Q: Which two sequences are we discussing?

A: The target is an OmpA-like domain-containing protein from Gammaproteobacteria; domains of this family typically bind peptidoglycan.
Target sequence: MLTNVASGRASLDPDFFDVITRITDVVAETPGNIVVAGHTDNIPISTQRFRSNWELSSARAVTVVHAMLSNSDLDPARVLIEGHADSNPLAPNDSRENRAKNRRVELVIERGQDEESGEVLNVSE
The binder is a 90-residue miniprotein.
Starting binder sequence: DEEEEEDAEEAAEDASAALVSAFINFKIKNKGTKSEVKEDIKLVKRLRKEVMESLKNSKRSGRASKRILFNKKMMLKNLKEKLKELKALQ

This is the structural model for those sequences.
Amino acid sequence: MLTNVASGRASLDPDFFDVITRITDVVAETPGNIVVAGHTDNIPISTQRFRSNWELSSARAVTVVHAMLSNSDLDPARVLIEGHADSNPLAPNDSRENRAKNRRVELVIERGQDEESGEVLNVSE
Amino acid sequence: DEEEEEDAEEAAEDASAALVSAFINFKIKNKGTKSEVKEDIKLVKRLRKEVMESLKNSKRSGRASKRILFNKKMMLKNLKEKLKELKALQ
């Protein structure tokens, strides 16, 4: 990652930044866990920056979380980051259009879970 | 040196795209209790109000790109659909 991107939001459009801040402020005041889940299509990648779709999907989620935490009083303890690579496609990876649908980030508010008990129940061993 | 500048631009586009994707693909998971549905309706209404206000400001300013206007409209559409789904659960 180049230092310019890591250091700031100078590359984000100010008009889009407004809606991000507004949404994050509402989310910060709302109870529940915040899950940010990154996804890719099925095209394998191996670049200098990302060695796999697992790294890419995780980085997408991290980018969203950084923006939200930097622009609100959102409690970091509420945040969960997930990188799914191509393991949870929204559509079959059989066309350019469908692969574009799979390249996504999902922002999920989980109501009603107990942070302590909900996490334990989801990790079934 | 040229690659460093191009990587920064590409990464910036990825960051903007990731944020757009996250807010267009906003979801709420709940256990389906009447209390949770009622609270989720309140949340979605607040989010819809904020996106509507942001969209109005962009239109009033005249400086927002077509892509930004489209993205905000898609966020609003998703929130309206979520609200319909939640109200059907009441």

Q: Where does the starting binder sit?

A: It covers a greasy helix face on the target, around Phe16, Val19, Ile20 and Ile23, and runs along the strand from Arg104 to Ile109. The binder's helix 2 and helix 3 lie over the target helix, while its short strand, around Lys27 and Lys29, pairs with the target strand. Charged target residues, such as Arg22, Glu29 and Arg111, ring the greasy center. Both the structures and the verdicts on binding are computed, not measured.

Q: The first mutant combines D7V and K31S. Is it predicted to reduce binding to the target?

A: No, predicted binding holds, and the starting design stays the running best. Asp7, in a loop near the binder's N-terminus, has no steady target contact, and neither does Val7. Lys31, in the loop after the binder's strand, uses its side chain to hydrogen-bond the backbone of target Gly112; Ser31 only grazes that glycine. Serine is shorter and uncharged, so the likely reading is that this edge contact is dispensable.

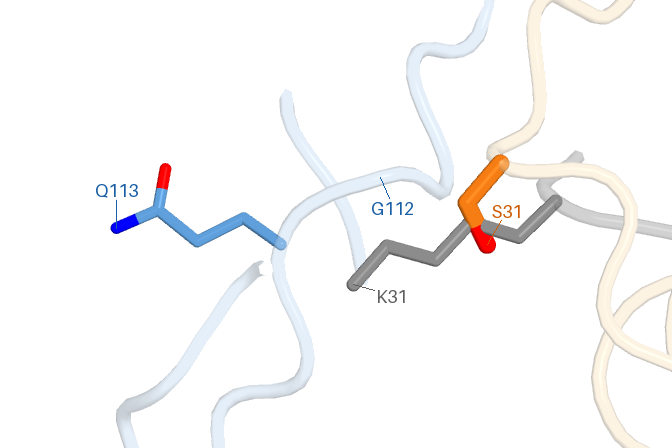
Close-up of K31S, with the old side chain in gray, the new one in orange and the target's Gly112 and Gln113 in blue. Throughout, dashed lines are the polar contacts of just the one model drawn; the text counts only contacts that most of the models share.

Q: Next, K31Y and R46E together. Is it true that this mutant would leave predicted binding unaffected?

A: No, binding is predicted to drop, so the starting design remains the running best. Tyr31 still rests on target Gly112 but loses the hydrogen bond. Arg46, in helix 3, gives up its salt bridge with target Glu29, though Glu46 still touches target Val26. The binder's Asp40 also loses its packing on target Arg111. Two polar links vanish at once, which probably hurts, but the pair doesn't show which mutation is to blame.

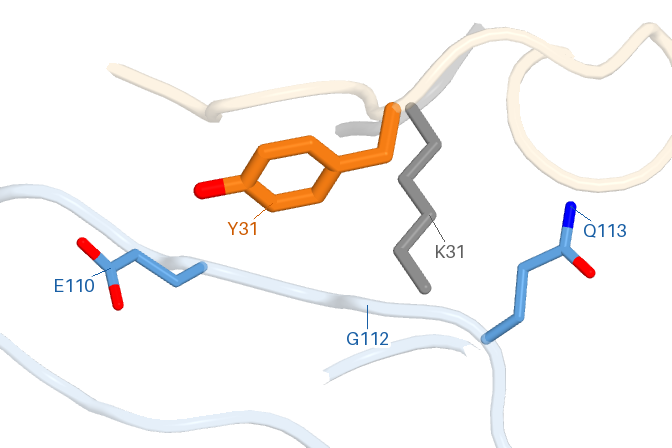
Close-up of K31Y, with the target's Glu110, Gly112 and Gln113.

Q: Now a single mutation in helix 2, L19F. Could it weaken the predicted interaction with the target?

A: Unlikely; it is predicted to strengthen it, and this mutant becomes the running best. Leu19 sits against target Leu12, Phe16, Ile20, Val64 and Ala67. With Phe19 the binder shifts, and the ring settles on Ile20, Ile23 and Met68. Elsewhere, the binder's Glu13 forms a salt bridge with target Arg49 and Glu9 reaches Phe50, while Ser21 loses packing on Arg104 and Val105. A plausible reason is that a larger, nonpolar ring fills this greasy site better.

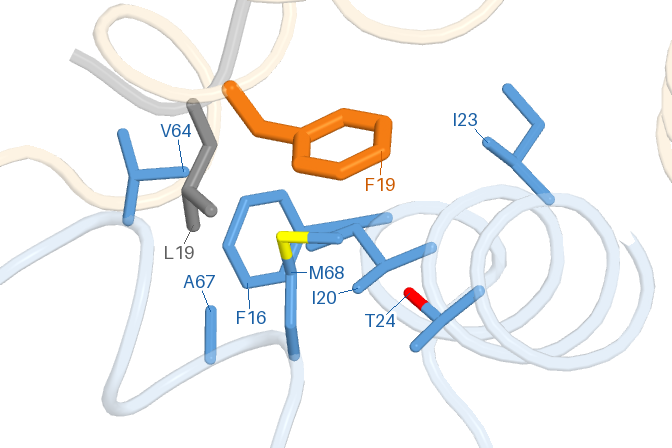
Close-up of L19F, with the target's Phe16, Ile20, Ile23, Thr24, Val64, Ala67 and Met68.

Q: Starting from that Phe19 design, take L43M with R63K. Would this mutant be a stronger or a weaker candidate for binding the target?

A: Neither; it is predicted to be equivalent, and the Phe19 design is kept. Leu43, in helix 3, lightly touches target Val26, Thr30, Ile109 and Arg111; Met43 packs more firmly on Thr30 and Ile109. Arg63, in a loop, loses only a faint touch on target Asp15 when it becomes lysine. Both swaps preserve character, greasy for greasy and positive for positive, which may be why little changes.

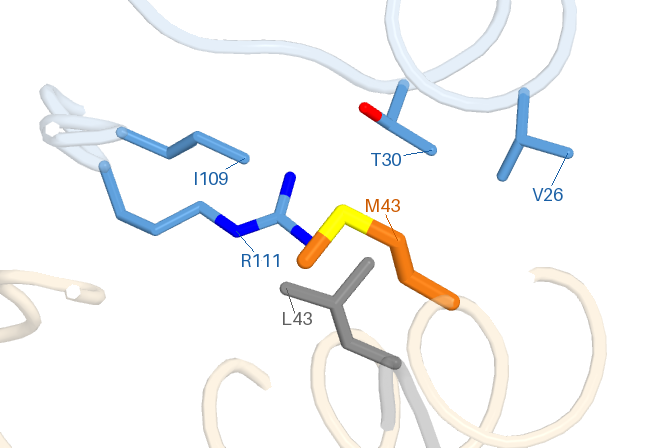
Close-up of L43M, with the target's Val26, Thr30, Ile109 and Arg111.

Q: What about S16E combined with I68T? Is this mutant predicted to reduce binding?

A: No, it is predicted to increase it, and the mutant becomes the running best. Residue 16 of the binder, in helix 2, packs on target Phe16 both as serine and as glutamate. Residue 68, in helix 4, keeps its packing on target Asp15 and Phe16, and Thr68 adds a hydrogen bond with Asp13. The binder's Ala8 now also reaches target Leu56, and the backbone of Ala11 hydrogen-bonds Arg60. Threonine's hydroxyl plausibly suits the acidic edge of the site, but the two mutations arrive together, so the gain can't be divided.

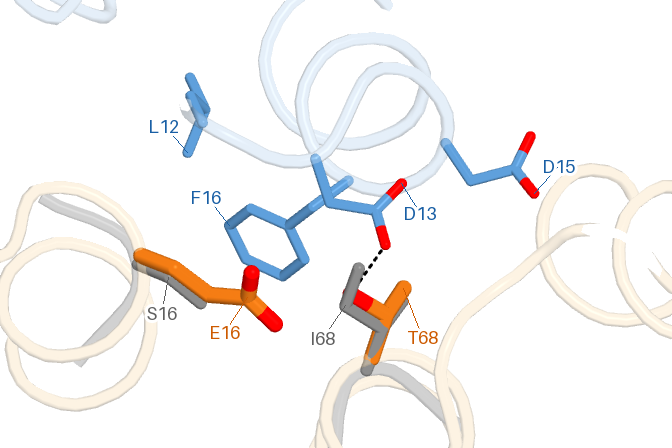
Close-up of I68T and S16E, with the target's Leu12, Asp13, Asp15 and Phe16.

Q: Back to position 31, now in the Glu16 and Thr68 design, with K31N. Is it true that it would leave predicted binding unaffected?

A: Yes, essentially unaffected, and the running best stays as it is. In this design Lys31 lies against target Glu115, Glu116 and Gly118. Asn31 has no steady contact there, and the binder's Glu9 loses its packing on target Arg49. A lysine beside two glutamates looks favorable on charge, yet its loss is predicted to cost little; perhaps this loop contributes only marginally.

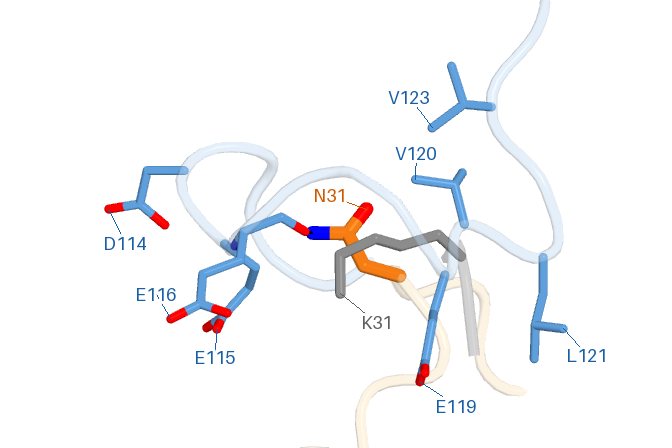
Close-up of K31N, with the target's Asp114, Glu115, Glu116, Glu119, Val120, Leu121 and Val123.

Q: Two helix 3 mutations come next, D40Q and R46W. Could they weaken the predicted interaction?

A: Yes, they likely weaken it, and by a large margin, so the mutant is dropped. Asp40 loses its salt bridge with target Arg111, and Arg46 loses the one with target Glu29; Trp46 packs on Val19 instead of Val26. The binder shifts, giving up Ala8 on Leu56, Glu9 on Arg49 and the Ala11 backbone bond to Arg60. Neutral glutamine and tryptophan can't replace those charge pairs, a likely part of the cost, though each mutation's share is unknown.

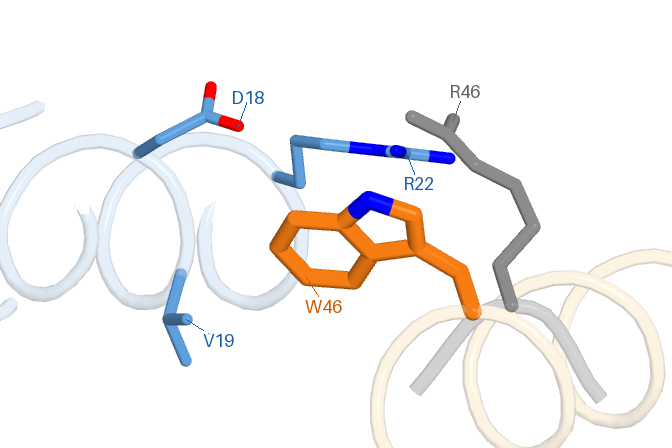
Close-up of R46W, the old binder laid onto the new pose, with the target's Asp18, Val19 and Arg22.

Q: Consider two aromatic replacements, N25Y and N30W. Would this mutant be a stronger or a weaker candidate for binding the target?

A: Weaker, by prediction, so the running best is unchanged. Asn25, at the end of helix 2, uses its side chain to hydrogen-bond the backbone of target Val105. Tyr25 loses that bond, although it adds packing on Leu90 and backbone pairing with Val105 and Leu107. Trp30, in the loop, packs on Arg111 and Gly112, which Asn30 merely grazes. The binder shifts and its Ala8, Glu9 and Ala11 contacts go. One or both bulky rings may be too large for the earlier fit.

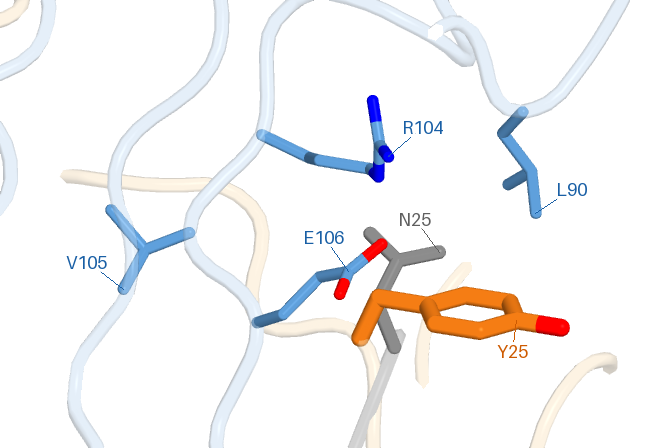
Close-up of N25Y, with the target's Leu90, Arg104, Val105 and Glu106.

Q: Near the N-terminus, take E5H. Is it predicted to reduce binding to the target?

A: No, predicted binding holds, and the running best stands. Glu5, in a loop, lies close to target Asp41, a like charge. His5 removes that negative charge and just brushes target Ile43, while the binder's Lys27 loses its packing on Val108. Relieving the clash of charges might be expected to help, but no clear gain appears, perhaps because the spot is peripheral.

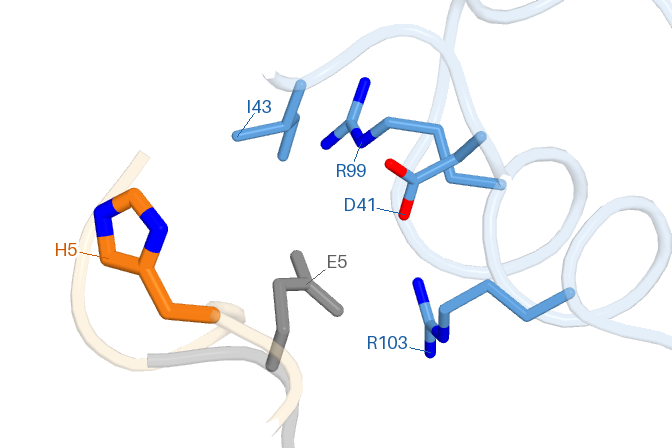
Close-up of E5H, with the target's Asp41, Ile43, Arg99 and Arg103.

Q: And the very first residue, D1N. Is it true that predicted binding would be unaffected?

A: Yes, essentially unaffected, so nothing is carried forward. Asp1 has no steady target contact, and Asn1 only skims target Arg96. Two backbone links do disappear, from the binder's Ala11 to Arg60 and between Ala22 and Val105. The contacts don't explain why losing them carries no clear penalty.

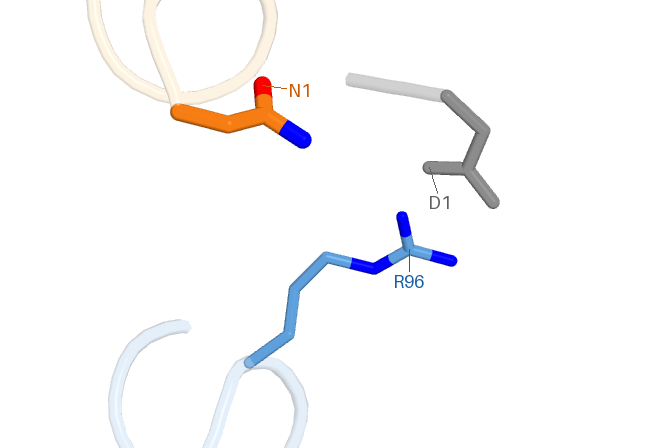
Close-up of D1N, the old binder laid onto the new pose, with the target's Arg96.

Q: Position 19 again, this time with F19Y. Could it weaken the predicted interaction?

A: Yes, it likely weakens it, and Phe19 stays in the running best. Phe19 packs on target Phe16, Ile20, Ile23 and Met68. In the mutant the binder shifts, and Tyr19 lies on Arg49, Phe50 and Thr63 instead. The Ala8, Glu9 and Ala11 contacts are lost, though the binder's Phe23 gains backbone pairing with Val105. Tyrosine is phenylalanine plus a polar hydroxyl, which probably sits poorly in such a greasy site.

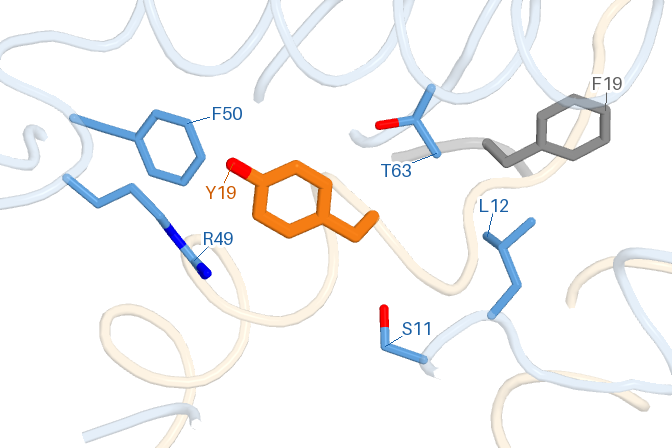
Close-up of F19Y, the old binder laid onto the new pose, with the target's Ser11, Leu12, Arg49, Phe50 and Thr63.

Q: In helix 3, E39K reverses a charge. Would this mutant be a stronger or a weaker candidate for binding the target?

A: Neither; it is predicted to be equivalent, and the running best is kept. Glu39 contacts target Arg111 through a hydrogen bond from its own backbone. Lys39 loses that bond but packs on the same arginine. Because the original link doesn't use the side chain, its charge may matter little here.

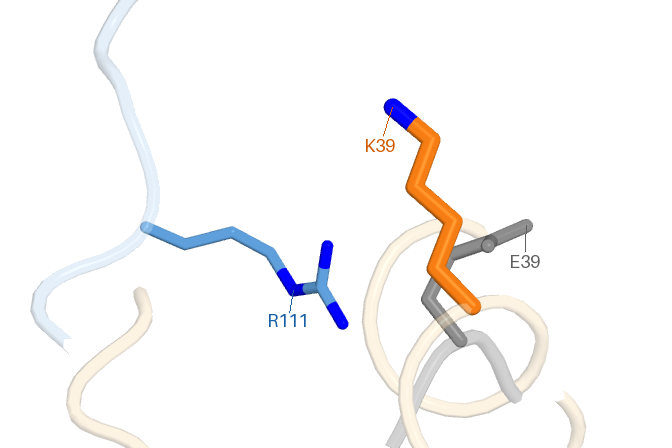
Close-up of E39K, with the target's Arg111.

Q: On the binder's strand, try K27I. Is it predicted to reduce binding?

A: Yes, it is predicted to reduce it, so Lys27 stays. The backbone pairing with target Leu107 and Ile109 survives, as does packing on Val108, and Ile27 also touches Glu106. Even so, the binder shifts: Ala11 moves onto Ile43, and the contacts with Leu56, Arg49 and Arg60 are lost. Isoleucine can't offer a positive charge near acidic Glu106, a possible reason for the drop.

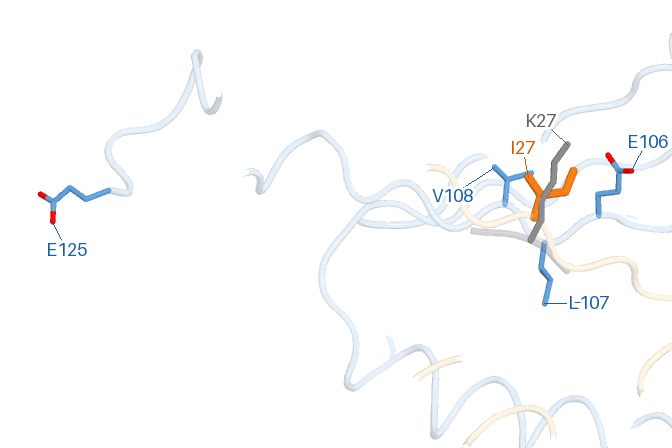
Close-up of K27I, with the target's Glu106, Leu107, Val108 and Glu125.

Q: Just before the strand, F26Y. Is it true that predicted binding would be unaffected?

A: No, binding is predicted to drop sharply, and Phe26 is retained. Phe26 packs on target Leu107; Tyr26 does no more than graze Ile109. The binder shifts, losing Ala8 on Leu56, Glu9 on Arg49 and Ala12 on Phe50, with Met75 on Ile23 as a small return. The added hydroxyl is probably unwelcome beside a greasy leucine.

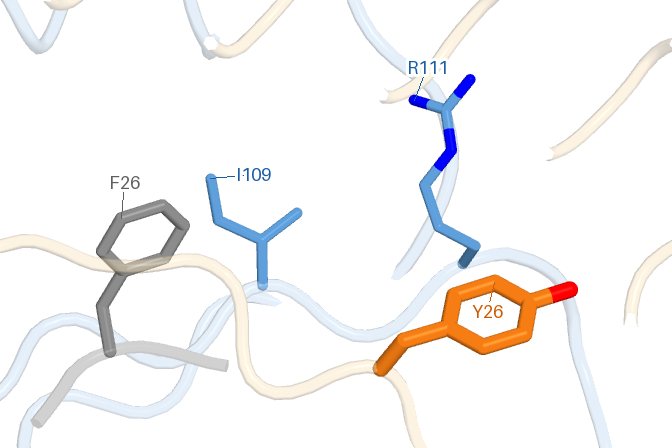
Close-up of F26Y, the old binder laid onto the new pose, with the target's Ile109 and Arg111.

Q: Far along helix 4 comes L86S. Could it weaken the predicted interaction?

A: Yes, it likely weakens it, again by a large margin, so the running best is unchanged. Neither Leu86 nor Ser86 has a steady target contact, so direct contacts don't explain the result. The binder nevertheless shifts, losing its Ala8, Glu9 and Ala11 contacts. Replacing a greasy residue with a polar one may disturb the binder's own packing.

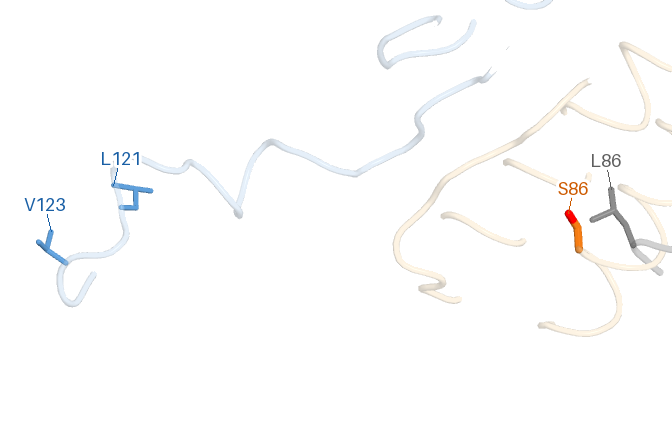
Close-up of L86S, with the target's Leu121 and Val123.

Q: Two glycines in helix 2, A18G and S21G. Would this mutant be a stronger or a weaker candidate for binding the target?

A: Weaker, by prediction, and the running best holds its place. Ala18 only skims target Arg60, Val64 and Val105, and Gly18 skims Arg9 and Thr63. Ser21 loses its side-chain hydrogen bond to the backbone of Val105. The binder shifts, and its Ala8, Glu9 and Ala11 contacts vanish. Glycine has no side chain to make that bond and tends to loosen helices, but the two mutations can't be separated.

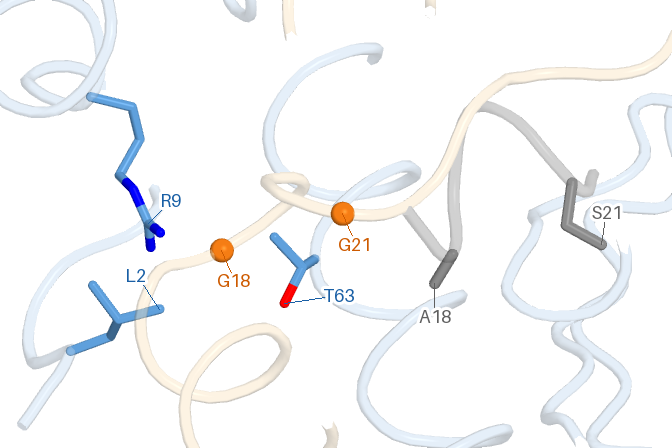
Close-up of S21G and A18G, the old binder laid onto the new pose, with the target's Leu2, Arg9 and Thr63.

Q: Finally, R46E returns, now with R63E. Is this mutant predicted to reduce binding?

A: No, predicted binding holds, with no gain to carry forward. Glu46 loses the salt bridge with target Glu29 but keeps its packing on Val26. Glu63 gives up a faint touch on Asp15. Meanwhile the binder's Lys72 forms a salt bridge with Asp15 and Ser58 hydrogen-bonds it, which may offset the loss.

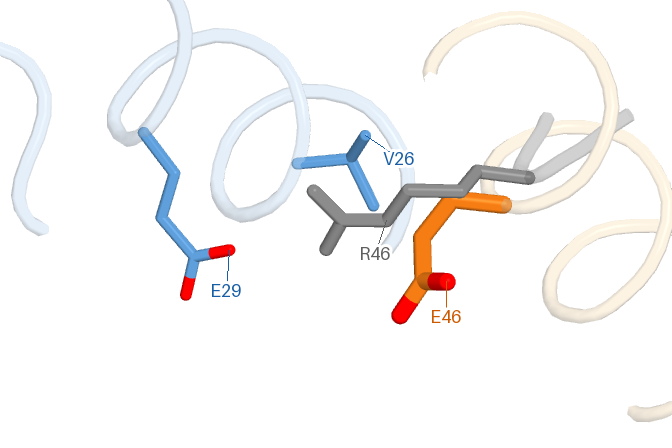
Close-up of R46E, with the target's Val26 and Glu29.

Q: Which design is best overall?

A: The one carrying L19F, S16E and I68T, predicted to be far better than the start.
Final binder sequence: DEEEEEDAEEAAEDAEAAFVSAFINFKIKNKGTKSEVKEDIKLVKRLRKEVMESLKNSKRSGRASKRTLFNKKMMLKNLKEKLKELKALQ

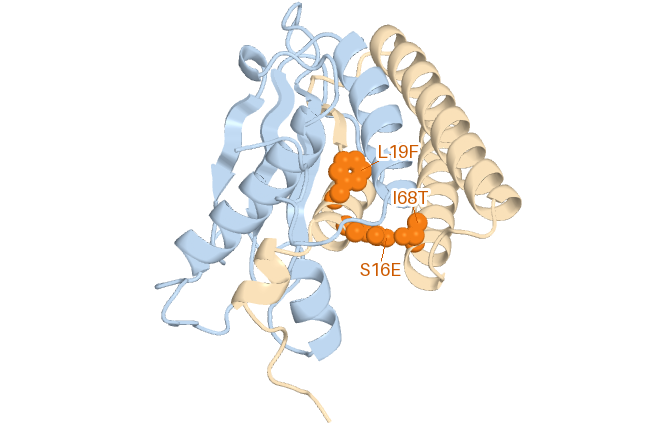
The whole final complex, target in pale blue and binder in pale orange, with the side chains that differ from the start shown as orange spheres.

Q: So what does this target want from a binder?

A: The predictions favor a greasy, aromatic center. Position 19 does best as phenylalanine, ahead of leucine and tyrosine, and position 26 also favors phenylalanine over tyrosine. A hydroxyl at either is best avoided.

Beside that center, the binder's strand should keep pairing with the target's, with lysine rather than isoleucine at 27. Small polar residues at 21 and 25 suit the exposed backbone of Val105, although both were changed only alongside other mutations. Glu16 and Thr68 are favored as a pair.

Around the rim, acidic Asp40 facing Arg111 looks worth keeping, and tryptophan at 46 looks risky, but those two were changed together. The Arg46 salt bridge seems helpful rather than essential, since glutamate is tolerated there alongside R63E. Position 31 accepts serine or asparagine; tyrosine is doubtful, having been tried only with R46E. Positions 1, 5 and 39 tolerate the single changes tried, so they offer little leverage.

Lastly, Leu86 should stay greasy even though it has no steady contact with the target: the predictions penalize more than lost contacts.